Q: What would you set against a phenylalanine that already takes contacts from four binder side chains? That residue stands out on the target here, the tetratrico peptide repeat group 5 domain-containing protein from Tumebacillus. Around it lie leucines, valines and alanines, with glutamates close by. The binder is an 83-residue minibinder. Every structure and every verdict on binding below is computed; none is measured.

Target sequence: MLSTTYHFLFDVEPALVCAHPDLDGLHCLAERLYQKGKLQQAEQLFLQALAHPELDVHTETKVSVLEHLGLIATRNKLYEDAVQYFELALQAIDQA

Starting binder sequence: SRLYRWLLRREASKEFLREGIKELEAIMEIEEKKEEEDEDEDEIEEIIDAIADAIIDKAEEMMKEVWEAIEEEEEEEEEEEED

In silico complex, binder last:
Amino acid sequence: MLSTTYHFLFDVEPALVCAHPDLDGLHCLAERLYQKGKLQQAEQLFLQALAHPELDVHTETKVSVLEHLGLIATRNKLYEDAVQYFELALQAIDQA
Amino acid sequence: SRLYRWLLRREASKEFLREGIKELEAIMEIEEKKEEEDEDEDEIEEIIDAIADAIIDKAEEMMKEVWEAIEEEEEEEEEEEED
Repeated sequence: MLSTTYHFLFDVEPALVCAHPDLDGLHCLAERLYQKGKLQQAEQLFLQALAHPELDVHTETKVSVLEHLGLIATRNKLYEDAVQYFELALQAIDQA
Repeated sequence: SRLYRWLLRREASKEFLREGIKELEAIMEIEEKKEEEDEDEDEIEEIIDAIADAIIDKAEEMMKEVWEAIEEEEEEEEEEEED
């Protein structure tokens, strides 16, 4: 059974707790925060995922992170930022 | 298979992203035109909000499949522990 030290992280079950710097876990937690409407917290985790050294190897995750950042920017009415995130996601798909 | 799902998701994402960029650029042109012509901000803001909401709705529909797959895997793991 996995460690119980993850119980203090946000509103997430222990089996789904994402350990920094585990990219898949970080992405999973960020998506759950996004679904709960916790956009500021989700954005912080998506930005951490974007800086993760293994992100470029995981194209599907990179596209998801950039799409979510673009959606958060759209909700915040930061339309130039949203375009930039979406363009980066397209570049990631084309490079795959 | 996971490869086939990724290929389908990749094509859906390309279409969404291209359309989304065009819609976002349309919003920015509407805002620029609003400032130049001093038009009724409430009516124009309603149009902008509708475009932004459509972008978000399309994206969340596309993402729905991923959320269902994650929940399905969690349920399978829990069922295997009960003997």

A: The phenylalanine is the target's F86, and the starting binder meets it with F16, L17, I21 and L24, all on helix 1. Further along that helix, M28 and I27 rest against the target's Y79, while near its beginning R9 pairs with the target's E67 and W6 covers T59 and E60. Helix 2 adds E45 and D49, both paired with the target's K77, then E60, which reaches the target's Y34 and R75, and M63, which lies on H68. This starting design is the first baseline. Each variant below is compared with the baseline of the moment, so try to answer before reading on.

Q: If L17M/E74I were made, would binding to the target suffer?

A: Yes, predicted binding would suffer, and the baseline stays. On helix 1, L17 touches the target's F86, A89 and L90; M17 keeps all three and adds E67. On helix 2, position 74 has no lasting target contact before or after. The contact list therefore doesn't explain the loss, though methionine's greater flexibility may be part of it.

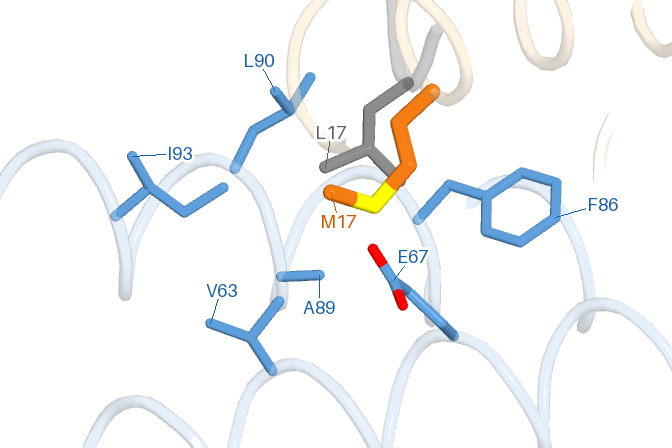
L17M on the binder, old side chain gray and new one orange, with the target's V63, E67, F86, A89, L90 and I93 in blue. Only one of the repeated predictions is pictured each time, with dashes for its possible hydrogen bonds; the description keeps to bonds found in a majority of the models.

Q: Predict the consequence of K14M/E60N for target engagement.

A: Probably much weaker engagement, so the baseline stays. In the baseline, K14 on helix 1 lies along the target's L90 and I93, and E60 on helix 2 hydrogen-bonds to Y34 and pairs with R75. With both swaps made, the model can't place the binder reliably, so there are no new contacts to read. Each swap removes a charge, and losing E60's attraction to R75 may matter, but the two effects can't be separated here.

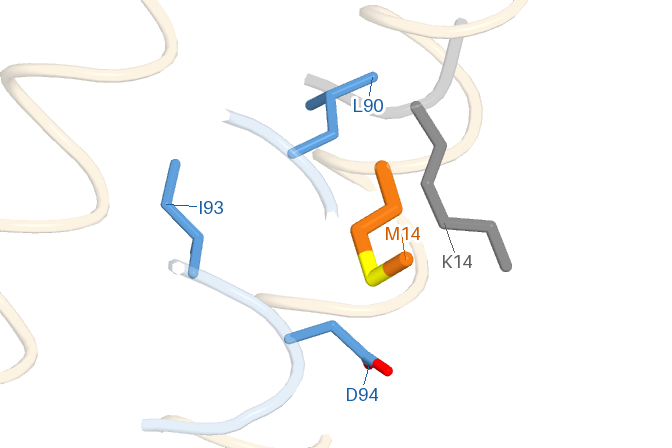
K14M on the binder, beside the target's L90, I93 and D94.

Q: How would you characterise the impact of R9F/K14R on the bound state?

A: The bound state is predicted to be about unaltered, and the baseline stays. R9 gives up its salt bridge with the target's E67, and F9 rests on E60 and V63 instead. R14 keeps I93, lets go of L90 and pairs with D94. A plausible reading is that the new hydrophobic contact and the new charge pair offset what is lost.

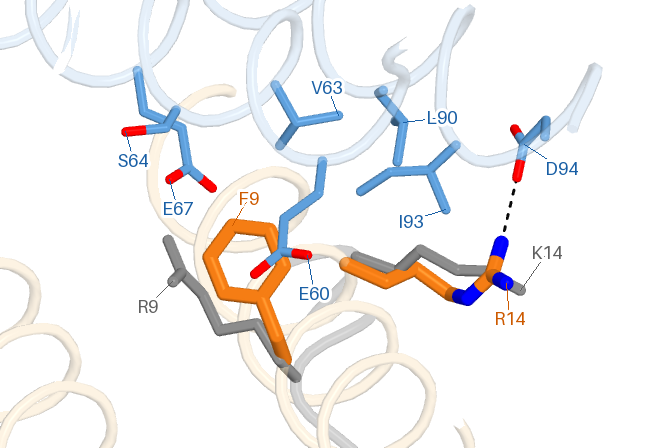
R9F and K14R on the binder, with the target's E60, V63, S64, E67, L90, I93 and D94.

Q: If S13R/I48W were made, would binding to the target suffer?

A: Yes, it would suffer badly by prediction, and the baseline stays. S13 on helix 1 hydrogen-bonds to the target's E67, and I48 on helix 2 sits against Y79. The variant has no reliable predicted pose, so neither new side chain can be assigned a role. Both swaps put a much larger side chain into an existing contact, and crowding is a possible cause, from either one or both.

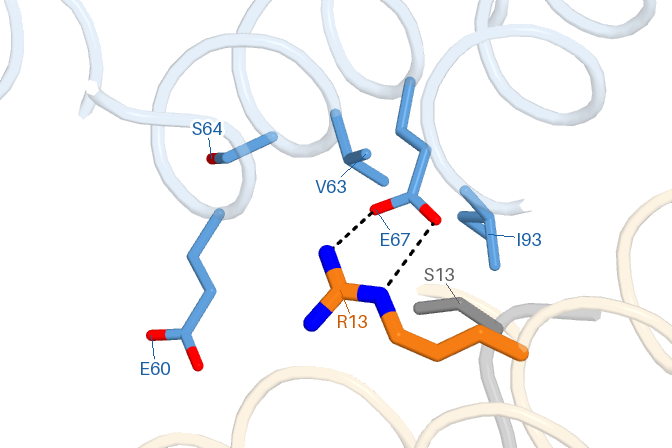
S13R on the binder, near the target's E60, V63, S64, E67 and I93.

Q: Predict the consequence of L17N/M28K for target engagement.

A: Probably much weaker engagement; the baseline is kept. N17 gains a hydrogen bond to the target's E67 and still meets F86 and L90, but it loses A89. Further down helix 1, M28 covers Y79 and E80, whereas K28 only grazes E80. Putting polar side chains where greasy ones had been likely costs hydrophobic contact, though this variant alone doesn't say which swap costs more.

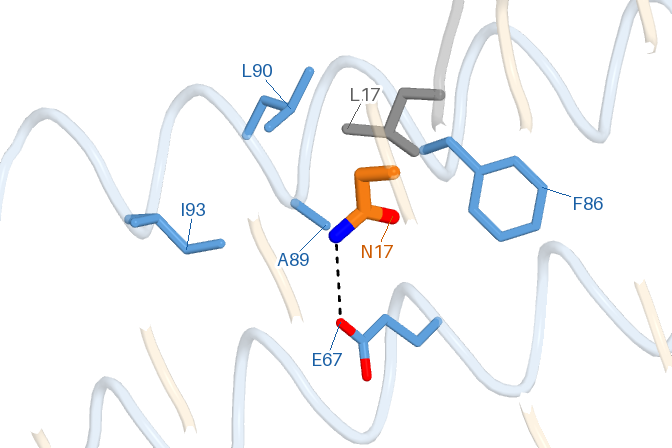
L17N on the binder, with the target's E67, F86, A89, L90 and I93.

Q: How would you characterise the impact of S13N/W67S on the bound state?

A: The bound state is predicted to be roughly unaltered, so the baseline stands. S13's hydrogen bond to the target's E67 gives way to light touches from N13 on V63, E67 and I93. On helix 2, W67 has no lasting target contact, and S67 merely brushes Q35. Elsewhere, K14 picks up a salt bridge with the target's D94 while W6 loses T59, a gain and a loss that may cancel.

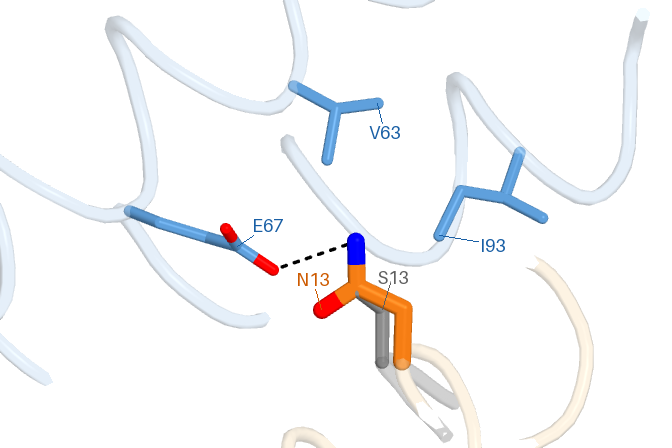
S13N on the binder, with the target's V63, E67 and I93.

Q: If I56V/K58S were made, would binding to the target suffer?

A: No, it would hold about steady by prediction, and the baseline doesn't change. I56 on helix 2 touches the target's T74 and R75; V56, one carbon shorter, keeps only R75. Position 58 makes no lasting contact with the target in either version. The smaller side chain is still hydrophobic, which may be enough at this spot.

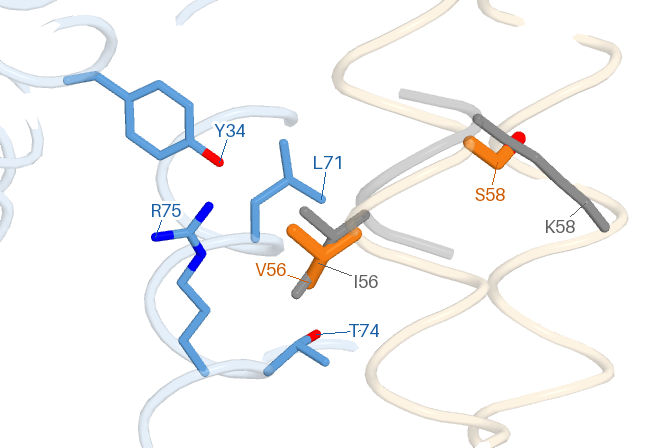
I56V and K58S on the binder, near the target's Y34, L71, T74 and R75.

Q: Predict the consequence of M28L/A59G for target engagement.

A: Probably stronger engagement, and this variant becomes the new baseline. L28 on helix 1 holds the same two target residues as M28 did, Y79 and E80. On helix 2, A59 rests on the target's L71, and G59, with no side chain, hardly reaches it. The gains appear next door: E60 now also lies against the target's Y34, and M63 reaches E67. Those neighbouring contacts may account for the improvement, but nothing shows which swap brings it.

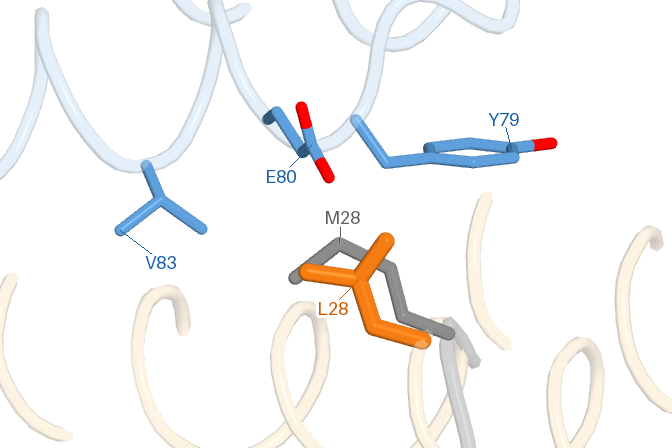
M28L on the binder, with the target's Y79, E80 and V83.

Q: How would you characterise the impact of R9F/S13N on the bound state?

A: The bound state is predicted to be stabilised, and this variant is carried forward as the baseline. R9's salt bridge and S13's hydrogen bond, both to the target's E67, disappear. In their place F9 covers E60 and V63, and N13 also settles on V63. K14, unchanged, now pairs with the target's D94. Extra hydrophobic contact around V63 is a likely contributor, with the credit shared between the two swaps.

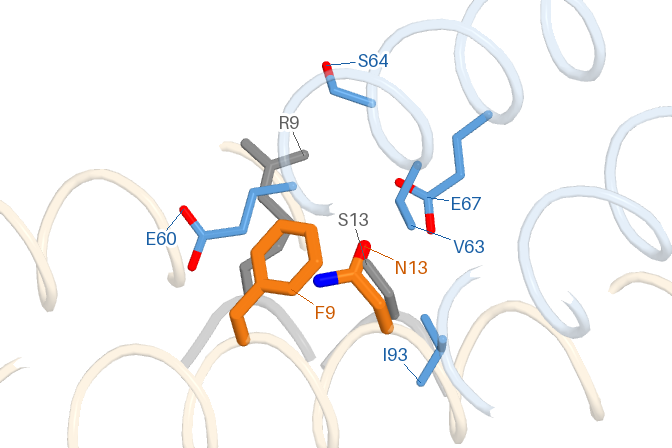
R9F and S13N on the binder, with the target's E60, V63, S64, E67 and I93.

Q: If N13S/K14R were made, would binding to the target suffer?

A: Yes, predicted binding would suffer, and the baseline stays. S13 recovers the hydrogen bond to the target's E67 but gives up N13's contact with V63. R14 keeps the salt bridge with D94 and the contact with L90, and loses I93. The smaller serine covers less of the target, which may be the cost, but this variant doesn't separate it from the change at 14.

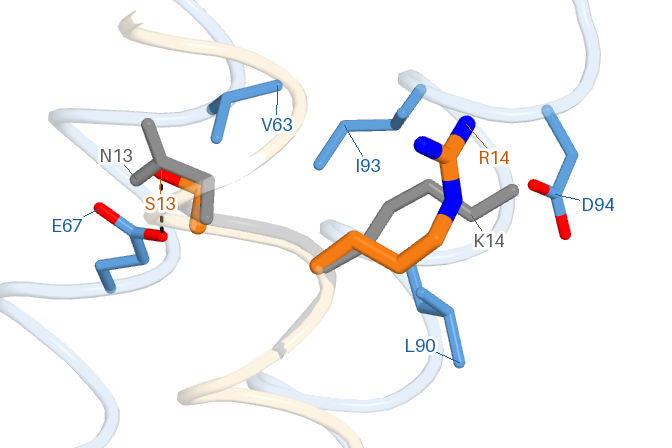
N13S and K14R on the binder, with the target's V63, E67, L90, I93 and D94.

Q: Predict the consequence of K14R/A54N for target engagement.

A: Probably almost no change in engagement, and the baseline remains. Here K14R appears without N13S: R14 again holds the target's L90 and D94 and misses I93. Position 54 on helix 2 has no lasting contact before or after, though E45 loses its pairing with the target's K77. Since arginine keeps lysine's positive charge, it seems an acceptable stand-in, which shifts suspicion for the previous loss towards N13S.

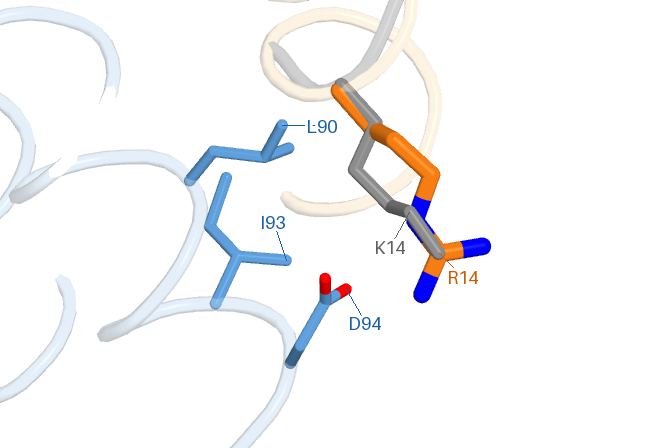
K14R on the binder, with the target's L90, I93 and D94.

Q: How would you characterise the impact of F16H/E31Q on the bound state?

A: The bound state is predicted to be strongly destabilised; the baseline stays. F16 rests on the target's F86, while H16 makes no lasting contact at all. Q31 keeps E31's place against Y79. The damage spreads along helix 1, where F9 loses E60 and V63 and N13 loses V63. Replacing an aromatic hydrophobic residue with a more polar one is the likelier culprit, because position 31 keeps its contact.

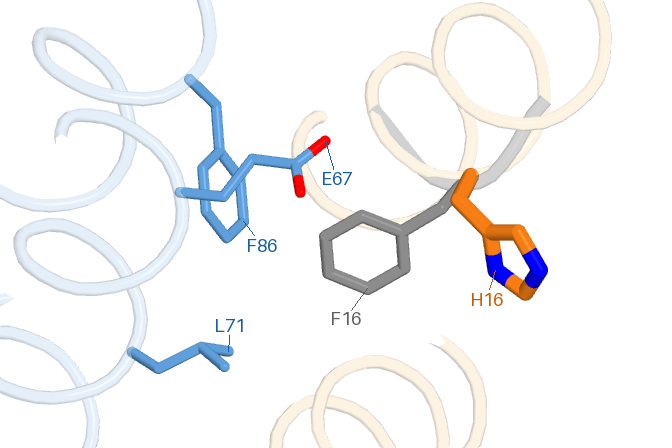
F16H on the binder, with the target's E67, L71 and F86.

Q: If K14R/M63I were made, would binding to the target suffer?

A: No, it would stay about level by prediction, and so does the baseline. R14 keeps only the target's L90 this time, without I93 or the salt bridge to D94. On helix 2, M63 spans E67, H68 and L71, and the shorter I63 holds just H68. The contacts shrink without a matching predicted penalty, and the contact list doesn't say why.

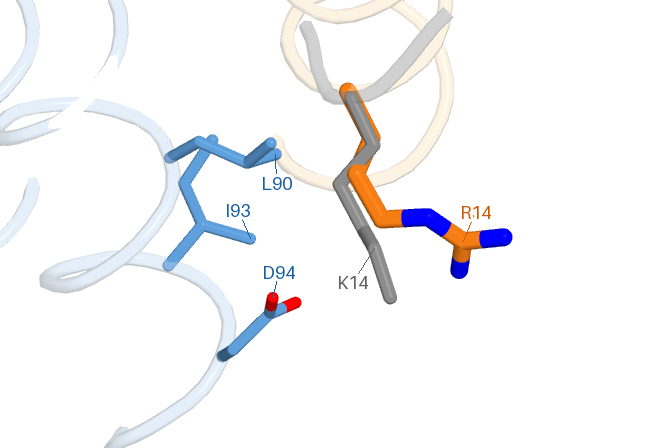
K14R on the binder, beside the target's L90, I93 and D94.

Q: Predict the consequence of L17F/E31D for target engagement.

A: Probably much weaker engagement, so the baseline is unchanged. F17 keeps everything L17 touches on the target, namely E67, F86, A89 and L90, and adds V63 and I93. D31, one carbon shorter than E31, loses Y79. More contacts at 17 plainly don't mean a better prediction; the bulkier ring may strain the fit, though the loss at 31 could share the blame.

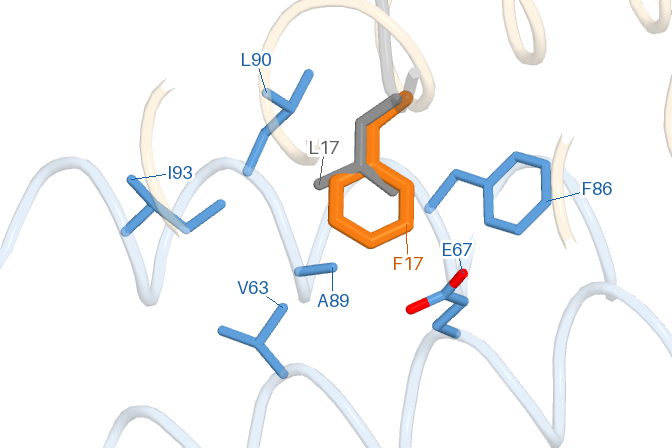
L17F on the binder, with the target's V63, E67, F86, A89, L90 and I93.

Q: How would you characterise the impact of F9L/I56L on the bound state?

A: The bound state is predicted to be destabilised, and the baseline stays. L9 has no lasting contact where F9 covers the target's E60 and V63. L56 keeps T74 and R75 and adds L71. Nearby, W6 loses T59 and A96, and N13 loses V63. Leucine is smaller than phenylalanine and lacks its ring, so the swap at 9 is the likelier source of the loss.

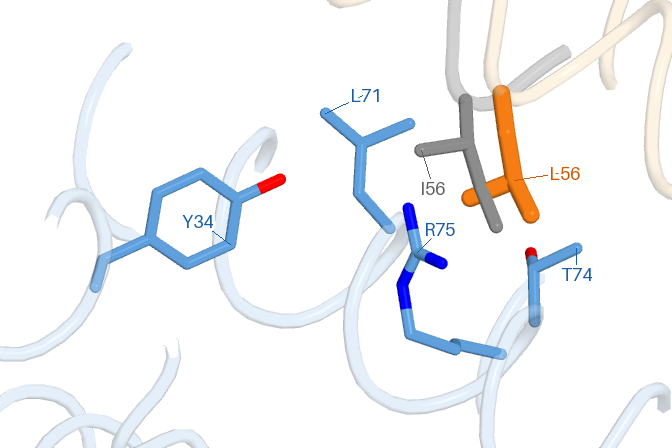
I56L on the binder, with the target's Y34, L71, T74 and R75.

Q: If N13H/I21A were made, would binding to the target suffer?

A: No, the prediction has it holding about steady, and the baseline is kept. H13 stays on the target's V63 and adds both contact and a hydrogen bond with E67. I21 sits against F86 and E87, whereas A21 only skims V83 and F86. The gain at 13 may offset the smaller side chain at 21, but the two aren't tested apart.

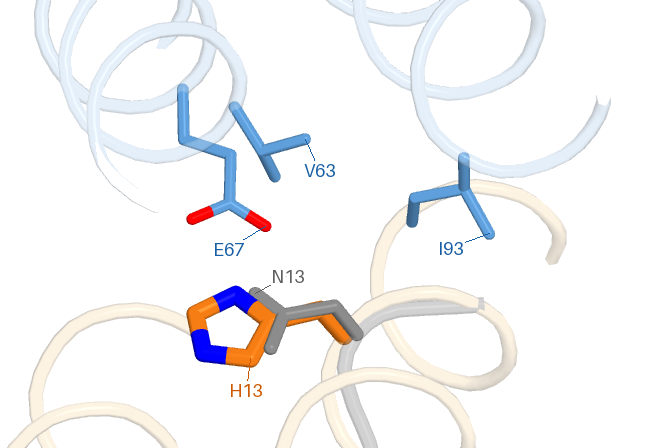
N13H on the binder, with the target's V63, E67 and I93.

Q: Predict the consequence of F9W/L28K for target engagement.

A: Probably little or no change in engagement; the baseline holds. W9 keeps the target's E60 and V63 and adds I93, while N13 loses V63. K28 gives up Y79 but forms a salt bridge with E80. Another large aromatic at 9 and a positive charge facing a glutamate both make chemical sense, which may be why the prediction stays level.

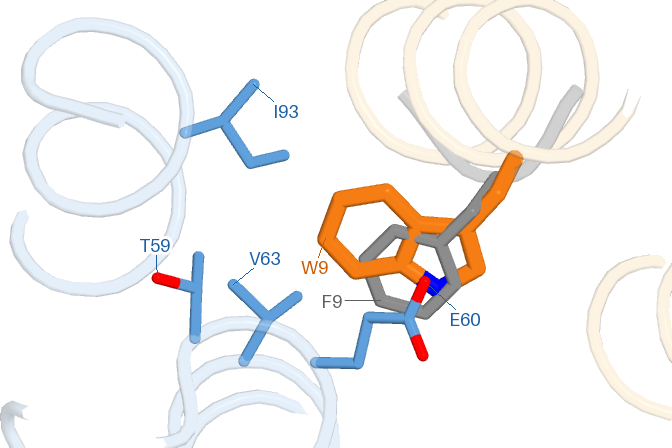
F9W on the binder, with the target's T59, E60, V63 and I93.

Q: How would you characterise the impact of L17F/G20A on the bound state?

A: The bound state is predicted to be destabilised, and the baseline stays. F17 again reaches the target's V63 and I93 on top of L17's contacts, and A20 rests on F86, which G20 only brushes. Yet W6 loses A96 and N13 loses V63. Added bulk at 17 and 20 may disturb those neighbours. L17F has now come with a predicted loss beside two different partners.

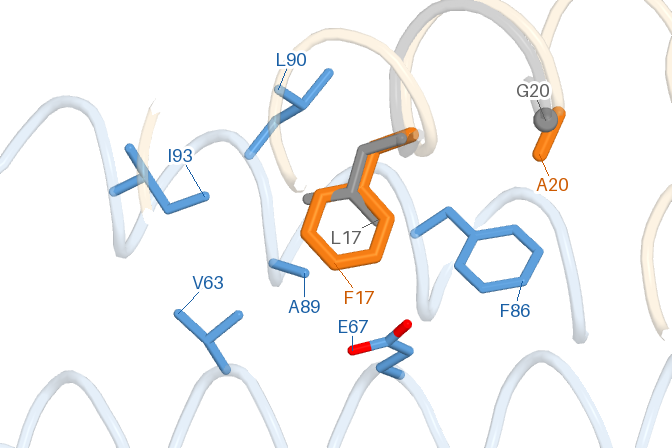
L17F and G20A on the binder, with the target's V63, E67, F86, A89, L90 and I93.

The best design overall is therefore the one made by R9F/S13N on top of M28L/A59G, predicted to bind better than the start.

Final binder sequence: SRLYRWLLFREANKEFLREGIKELEAILEIEEKKEEEDEDEDEIEEIIDAIADAIIDKGEEMMKEVWEAIEEEEEEEEEEEED

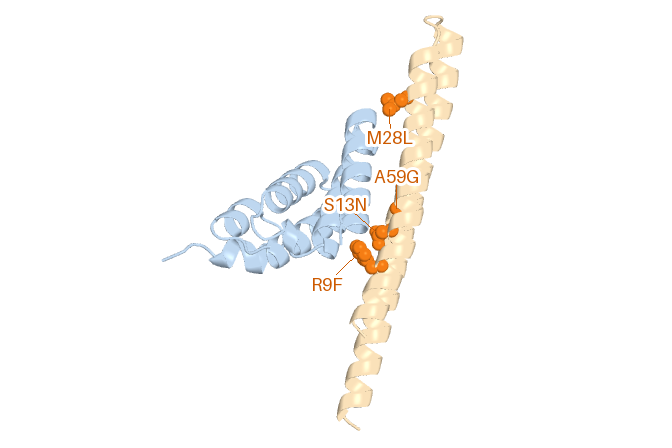
The whole final complex, target pale blue and binder pale orange, with the side chains that differ from the start as orange spheres.

Q: What does this target want from a binder?

A: Above all, the predictions favor a hydrophobic face on helix 1 against the target's F86, A89 and L90. Leucine is the best choice tried at 17: methionine, asparagine and phenylalanine all come with predicted losses, always alongside a second swap. Phenylalanine looks valuable at 16, where the one alternative tried, histidine, loses its contact. I21 seems more forgiving, since alanine is tolerated there, at least with histidine at 13.

Near the target's E60 and V63, a large aromatic suits position 9. Phenylalanine and tryptophan both do well there, while leucine loses its grip in a variant that scores worse. At 13, asparagine or histidine looks preferable to serine in the final setting, and arginine comes with a collapse that I48W may have caused.

Charge matters at the edges. A positive side chain at 14 suits the target's D94, and arginine can replace lysine; methionine does badly, though only alongside E60N. On helix 2, keeping E60 opposite the target's R75 is the cautious choice. At 28, leucine works well, and lysine is tolerated once phenylalanine or tryptophan holds position 9. Position 56 accepts valine, so a modest hydrophobic residue appears sufficient.

What to avoid is polarity or extra bulk at the center of the helix 1 face, and the habit of counting contacts: L17F makes more of them and still fares worse. One question stays open, because the binder's E25 sits close to the target's E87, like charge near like, and no variant here tests a change to it.